Scientist: The target is a carrier domain-containing protein from Pseudomonas, possibly just one domain of it. What is the site like?

Colleague: It spans helices and loops, mixing hydrophobic side chains with polar and charged ones. Every structure and effect here comes from computational prediction, and none is confirmed by experiment.

Scientist: The target sequence is: MNRTDIQLYIHSTIEQQLAAQQSDAPHLDLAQLFNCLERLFGVQLDPDRVLRQVSTINDLSRVIQSMTLPDRASA

The starting design, an 80-residue minibinder, is: SPEEEAKAVRVAEEAMAEAYEVAQGYLAREGDEEGQDEVREEAKVVIARFERFKKKYPDSRIAQFQLNAAIEYIEYVVSQ

Predicted complex (target, then binder):
């Protein structure tokens, strides 16, 4: 899966969380976001480790993309 | 400090809510090129303010990520 598609899914996930609150001032819950992304991409995203490595959605998309590649030993 | 972290997180949450409002304003003006251009100019001001918030709370990884996400979301939407 290319990074542009991963970024679109991340933005869509964020938008769905904000819209689901049906509020003028919705809140993004990062723990819930990372849980949703783990299920969506089939990866493990520990918030503490991820936030040490990435500070943007673009960087997060790179990390997720690298996790969805086949085991490098099998490549 | 815990108090500074809580403040940073609250600021970032409010920024994300504002980013959502800006994005909705842009999308509501589909087919209105002049109206969408006005929202793009507003977005530049909002993004600049979020960049200032990032400098104000440099040690909060949560706030940094959330402020960057808010900026990226606005940029993603208004570039459509």
């Amino acid at each position: 899966m290319n990074r542009t598609d991963i970024q679109l899914y991340i933005h869509s996930t964020i938008e769905q969380q904000l819209a689901a609150q049906q509020s003028d001032a919705p809140h993004l819950d990062l723990a819930q976001l990372f849980n949703c992304l783990e299920r969506l991409f089939g990866v493990q995203l520990d918030p503490d480790r991820v936030l040490r490595q990435v500070s943007t959605i673009n960087d997060l998309s790179r990390v997720i993309q690298s996790m969805t590649l086949p085991d490098r030993a099998s490549a | 400090s815990p108090e500074e972290e809580a403040k940073a997180v609250r600021v970032a949450e409010e920024a994300m809510a504002e980013a959502y409002e800006v994005a909705q304003g842009y999308l509501a003006r589909e087919g209105d090129e002049e109206g969408q251009d006005e929202v793009r100019e507003e977005a530049k001001v909002v993004i600049a303010r979020f960049e200032r918030f990032k400098k104000k709370y440099p040690d909060s990884r949560i706030a940094q990520f959330q402020l960057n996400a808010a900026i990226e979301y606005i940029e993603y939407v208004v570039s459509q």

How do they meet?

Colleague: Binder helix 1 lies against target L18 and the loop around P26. Helix 3 covers target L30 and the stretch from L51 to L60, and reaches L8 and H11. Each variant is compared with its parent, the best design up to that point.

Scientist: What does E13→Q do in helix 1?

Colleague: It is expected to enhance affinity. The glutamate only grazes target P26 and H27, whereas glutamine rests against H27. A neutral amide of similar length may settle more easily beside this loop. This variant becomes the parent.

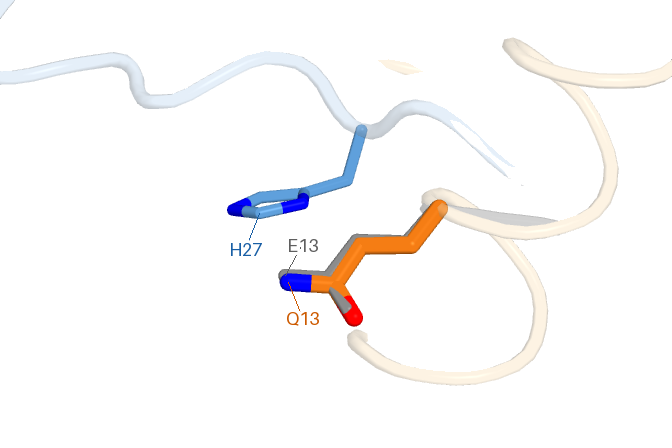
E13→Q beside target H27, with the old side chain gray, the new one orange and target residues blue. In every panel, a dashed line is a polar contact in that particular model; the discussion ignores those that don't recur across predictions.

Scientist: And M16→R in helix 1 with Y76→F in helix 3?

Colleague: That variant is predicted to bind far worse. In the parent, M16 lies against target L18 and L28, and Y76 against target L8 and H11. The variant has no reliable placement, so its contacts are unknown. Putting a charge between leucines is a plausible cost, but it cannot be separated from losing the tyrosine hydroxyl. Neither mutation is kept.

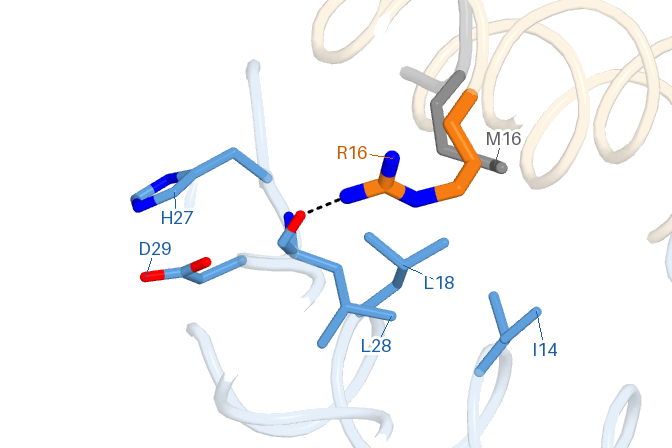
M16→R with target I14, L18, H27, L28 and D29.

Scientist: What about Y76→M alone?

Colleague: Predicted affinity is about unchanged, so the parent stays. Methionine touches target L8 and H11 as tyrosine does, suggesting that an aromatic ring is dispensable here. Elsewhere, binder F65 gains contact with target I57, while binder Y73 loses target E15.

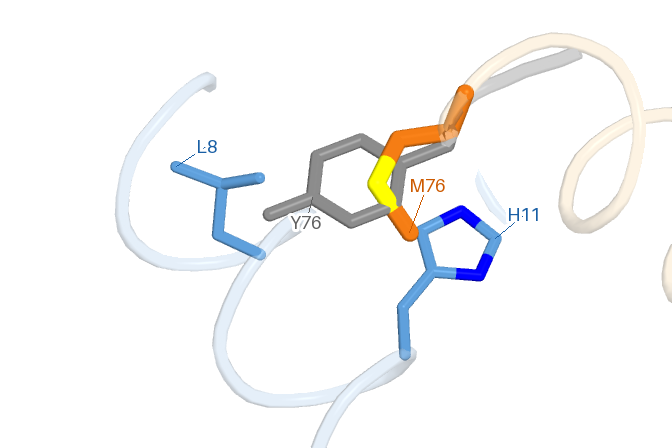
Y76→M with target L8 and H11.

Scientist: How does Y73→W fare, a turn back along helix 3?

Colleague: It is expected to reduce affinity and is dropped. Tyrosine lies against target E15, but tryptophan meets H11 instead. Binder Y76 loses its own contact with that histidine, and target L28 loses both packing from binder M16 and a backbone hydrogen bond from binder Q66. The larger ring may shift how both helices sit.

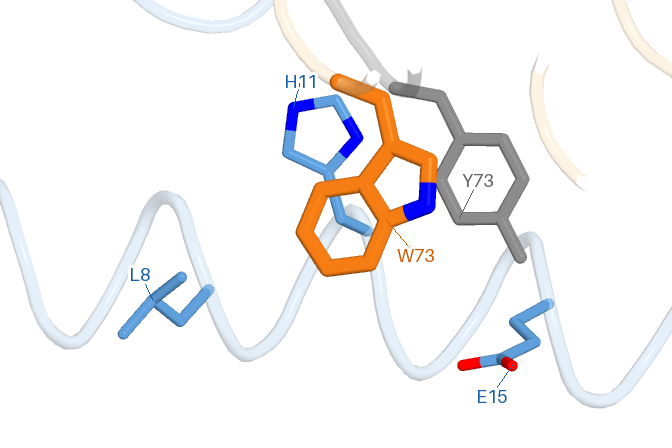
Y73→W with target L8, H11 and E15.

Scientist: What happens with A69→F and E72→Y, both in helix 3?

Colleague: The predicted effect is strongly negative, and the parent stands. Phenylalanine keeps alanine's contact with target I57 and adds I14. The new tyrosine touches target I57 and hydrogen-bonds to H11, which binder Y73 now also meets. However, glutamate's hydrogen bonds to the target backbone at I57 and N58 disappear, along with its T56 contact. That loss, or crowding at binder position 69, may outweigh the added packing.

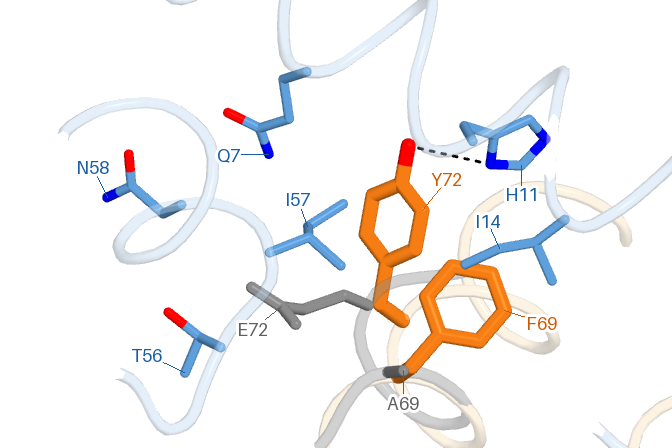
A69→F and E72→Y with target Q7, H11, I14, T56, I57 and N58.

Scientist: And A17→V in helix 1 together with A69→L?

Colleague: This pair is expected to reduce affinity sharply and is discarded. Binder A17 normally sits against target A25 and P26, and binder A69 against target I57. With both enlarged, no dependable arrangement of the complex emerges. The alanines may allow a close approach that branched side chains obstruct, though either mutation could be responsible.

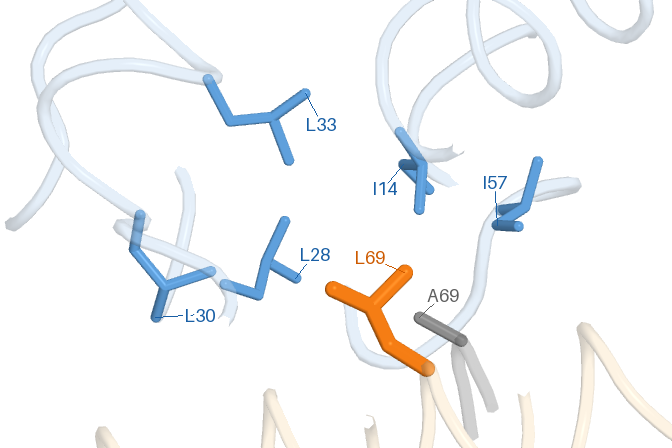
A69→L with target I14, L28, L30, L33 and I57.

Scientist: What does F65→Y do in helix 3?

Colleague: The variant is predicted to bind far worse, so phenylalanine stays. Its ring sits in a largely hydrophobic pocket formed by target L30, L51, V54, S55, T56 and L60. With tyrosine, the binder's position becomes uncertain. The only addition is a hydroxyl, so the pocket probably lacks either room or a hydrogen-bond partner for it.

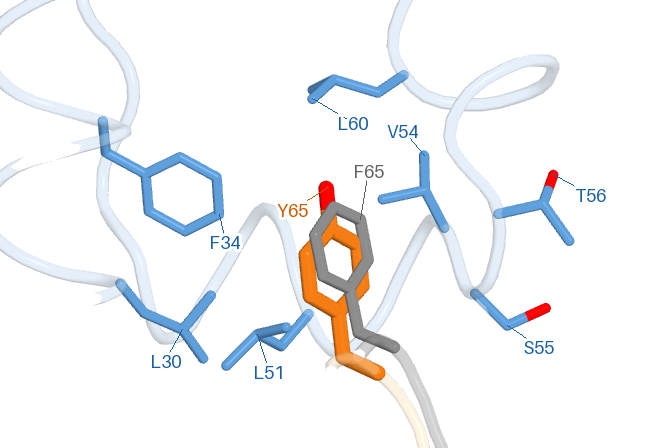
F65→Y with target L30, F34, L51, V54, S55, T56 and L60.

Scientist: How about L27→R in helix 1 with Y76→H?

Colleague: The predicted effect is positive, and both mutations enter the parent. Leucine hardly reaches target E15, whereas arginine forms a salt bridge with it. Histidine keeps the contact with target H11 but gives up L8. Binder Y73 also gains a hydrogen bond to target E15, and binder F65 reaches target F34. Charge pairing is an appealing explanation, although the histidine may contribute too.

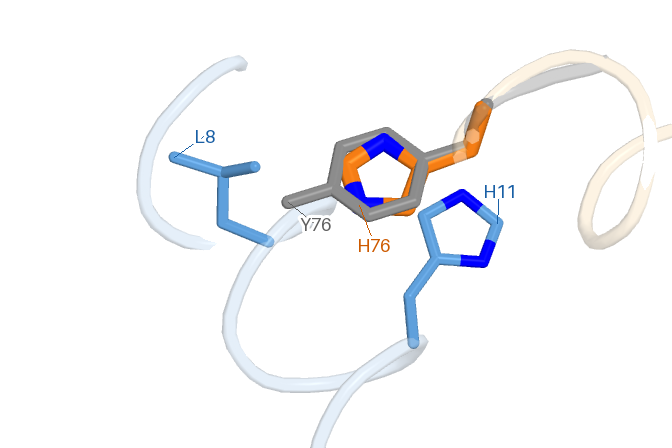
Y76→H with target L8 and H11.

Scientist: What comes of Y20→W in helix 1 combined with F65→Y?

Colleague: It is expected to reduce affinity greatly, and the parent is unchanged. Tryptophan keeps tyrosine's contacts with target L18, A19 and P26 and adds E15. Binder Y65 occupies the pocket but misses target L60. Binder M16 also loses target I14, binder A17 loses target P26, and binder Y73 loses its hydrogen bond. Given its effect alone, F65→Y is the likelier cause.

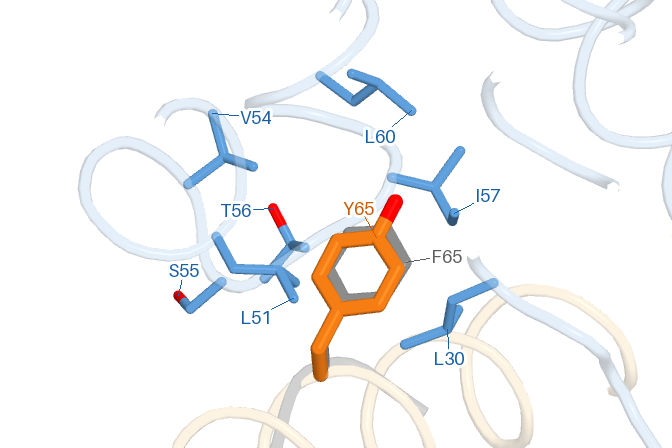
F65→Y with target L30, L51, V54, S55, T56, I57 and L60.

Scientist: And Y20→K with Q66→F in helix 3?

Colleague: That variant is predicted to bind much worse and is set aside. In the parent, Y20 covers target L18, A19 and P26, while Q66 touches target L30 and hydrogen-bonds to the L28 backbone. The new complex is too uncertain to read. Lysine lacks a broad ring and phenylalanine cannot make that hydrogen bond, so both could matter.

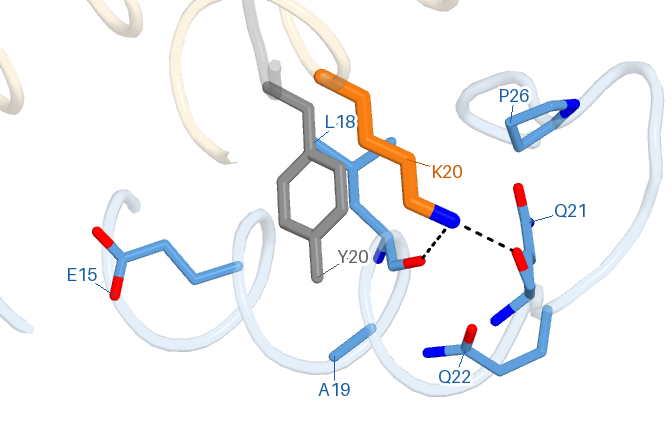
Y20→K with target E15, L18, A19, Q21, Q22 and P26.

Scientist: What about I62→L and F65→Y, a turn apart in helix 3?

Colleague: The predicted effect is strongly negative, so neither is retained. Either residue at binder position 62 just brushes target L30 and L51, while tyrosine at 65 loses target F34 and L60. Binder R27 gains packing against target E15, but binder M16 and R61 lose it against target I14 and R52, respectively. The neighboring swap apparently does not help accommodate the hydroxyl.

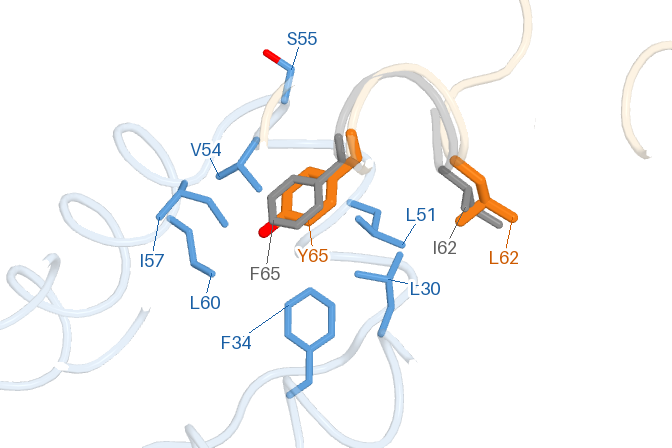
I62→L and F65→Y with target L30, F34, L51, V54, S55, I57 and L60.

Scientist: How do Q13→V and Y20→K fare in helix 1?

Colleague: Together they are expected to reduce affinity substantially, and both are dropped. Valine still touches target H27. Lysine keeps target L18 and hydrogen-bonds to its backbone, but leaves A19 and P26, while binder A17 loses target A25. Both variants containing Y20→K fare badly, which suggests that the ring matters, though neither isolates it.

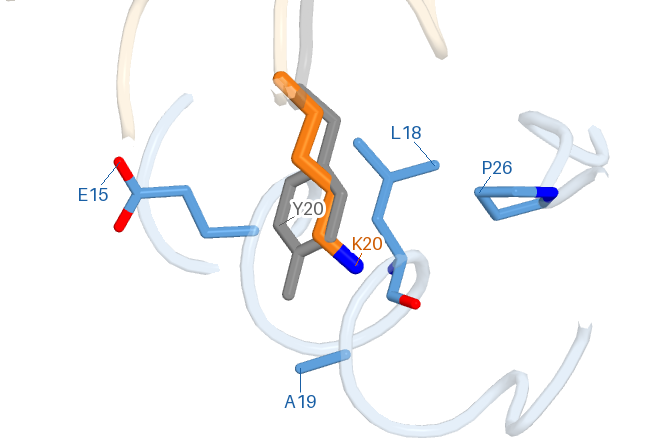
Y20→K with target E15, L18, A19 and P26.

Scientist: What does E72→I do by itself?

Colleague: It is predicted to bind far worse, so glutamate remains. Isoleucine touches target H11 instead of T56 and I57, and its side chain cannot hydrogen-bond to the I57 and N58 backbone. Binder M16 and F65 also lose target I14 and F34, respectively. A carboxylate suits the exposed backbone NH groups at the start of a helix, which could explain why both variants replacing it suffer.

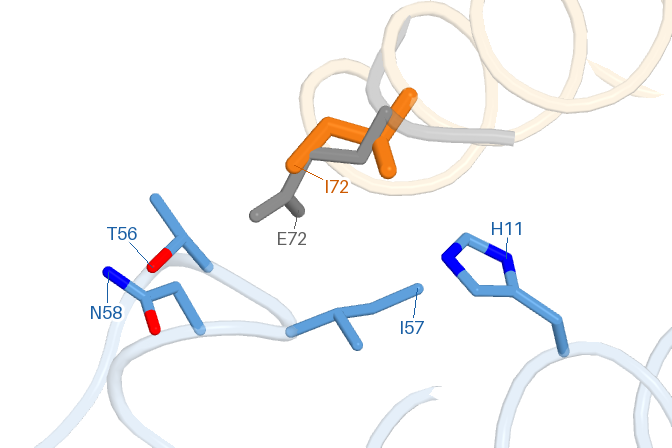
E72→I with target H11, T56, I57 and N58.

Scientist: And A17→F with R61→W, early in helix 3?

Colleague: The predicted effect is large and negative, leaving the parent in place. Phenylalanine touches target P26 but loses alanine's contact with A25. Tryptophan still meets target R52 and removes a positive charge beside it. Binder I62 and Y73 gain target L30 and H11, respectively, yet binder Y20 and F65 lose target P26 and V54. The added bulk may displace these rings, outweighing any relief from repulsion.

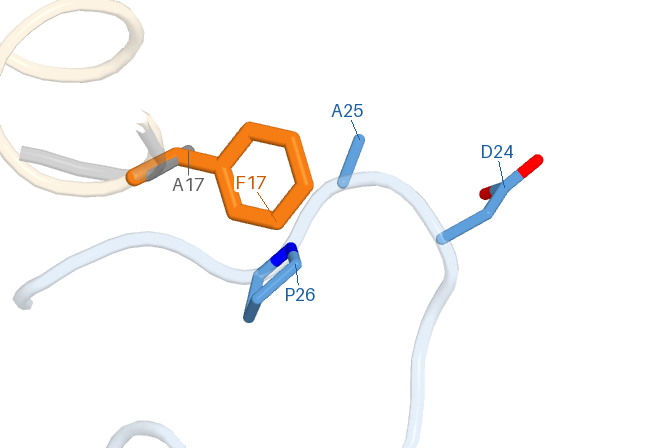
A17→F with target D24, A25 and P26.

Scientist: What happens with Q13→T and F65→V?

Colleague: That variant is predicted to bind worse and is not kept. Threonine maintains contact with target H27, but valine reaches only L30 and L51 in the target pocket. Binder R61 gains a hydrogen bond to the target L51 backbone, while binder M16 loses target I14. An underfilled pocket seems the likely cost, although threonine's share is unknown.

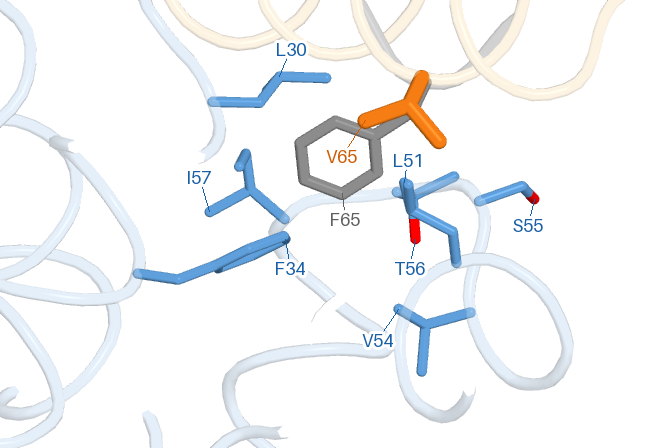
F65→V with target L30, F34, L51, V54, S55, T56 and I57.

Scientist: How about Y20→W with Q66→L?

Colleague: The pair is expected to enhance affinity and is carried forward. Tryptophan covers target L18, A19 and P26, as tyrosine does. Leucine keeps target L30 and trades glutamine's hydrogen bond to L28 for packing against it, while binder Q13 now bonds to that backbone. Binder M16, A17 and F65 lose target I14, P26 and F34, respectively. Adding hydrophobic contact while keeping the backbone satisfied may explain the gain, but neither mutation can be credited alone.

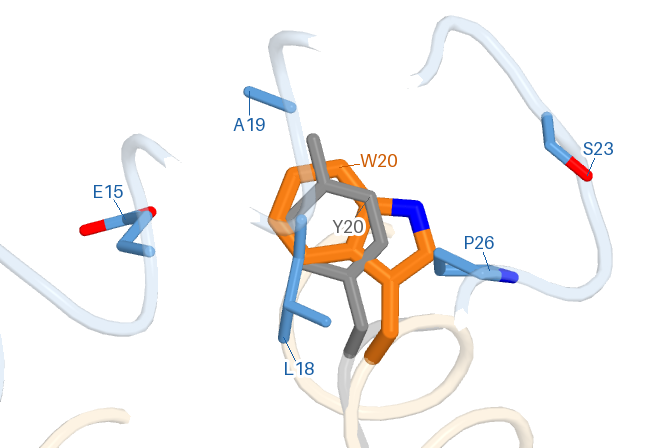
Y20→W with target E15, L18, A19, S23 and P26.

Scientist: Which design is best overall?

Colleague: That one, which carries E13→Q, Y20→W, L27→R, Q66→L and Y76→H. It is predicted to bind far better than the start, with a confidently modelled interface. Its sequence is: SPEEEAKAVRVAQEAMAEAWEVAQGYRAREGDEEGQDEVREEAKVVIARFERFKKKYPDSRIAQFLLNAAIEYIEHVVSQ

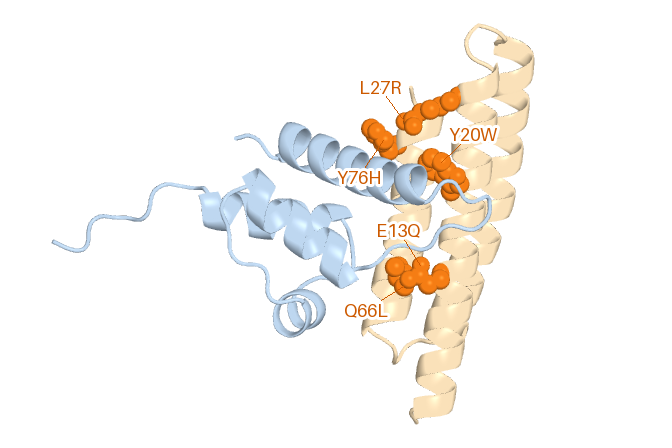
The whole final complex, with the target pale blue, the binder pale orange and side chains that differ from the start as orange spheres.

Scientist: So what does this target want from a binder?

Colleague: The predictions most clearly favor two anchors on binder helix 3: phenylalanine at 65 for the pocket around target L30 and L51, and glutamate at 72 for the target backbone at I57 and N58. On helix 1, they favor an aromatic ring at 20 over target L18, A19 and P26, and glutamine at 13 beside target H27.

Paired mutations give less certain support to binder M16 and L66 against the target's leucines, small residues at binder positions 17 and 69, and binder R27 joining Y73 at target E15. Binder position 76 appears more tolerant.

The predictions argue against tyrosine at binder position 65, tryptophan at 73 and losing the carboxylate at 72. More tentatively, they disfavor a small side chain at 65, positive charge at 16 or 20, and extra bulk at 17 or 69.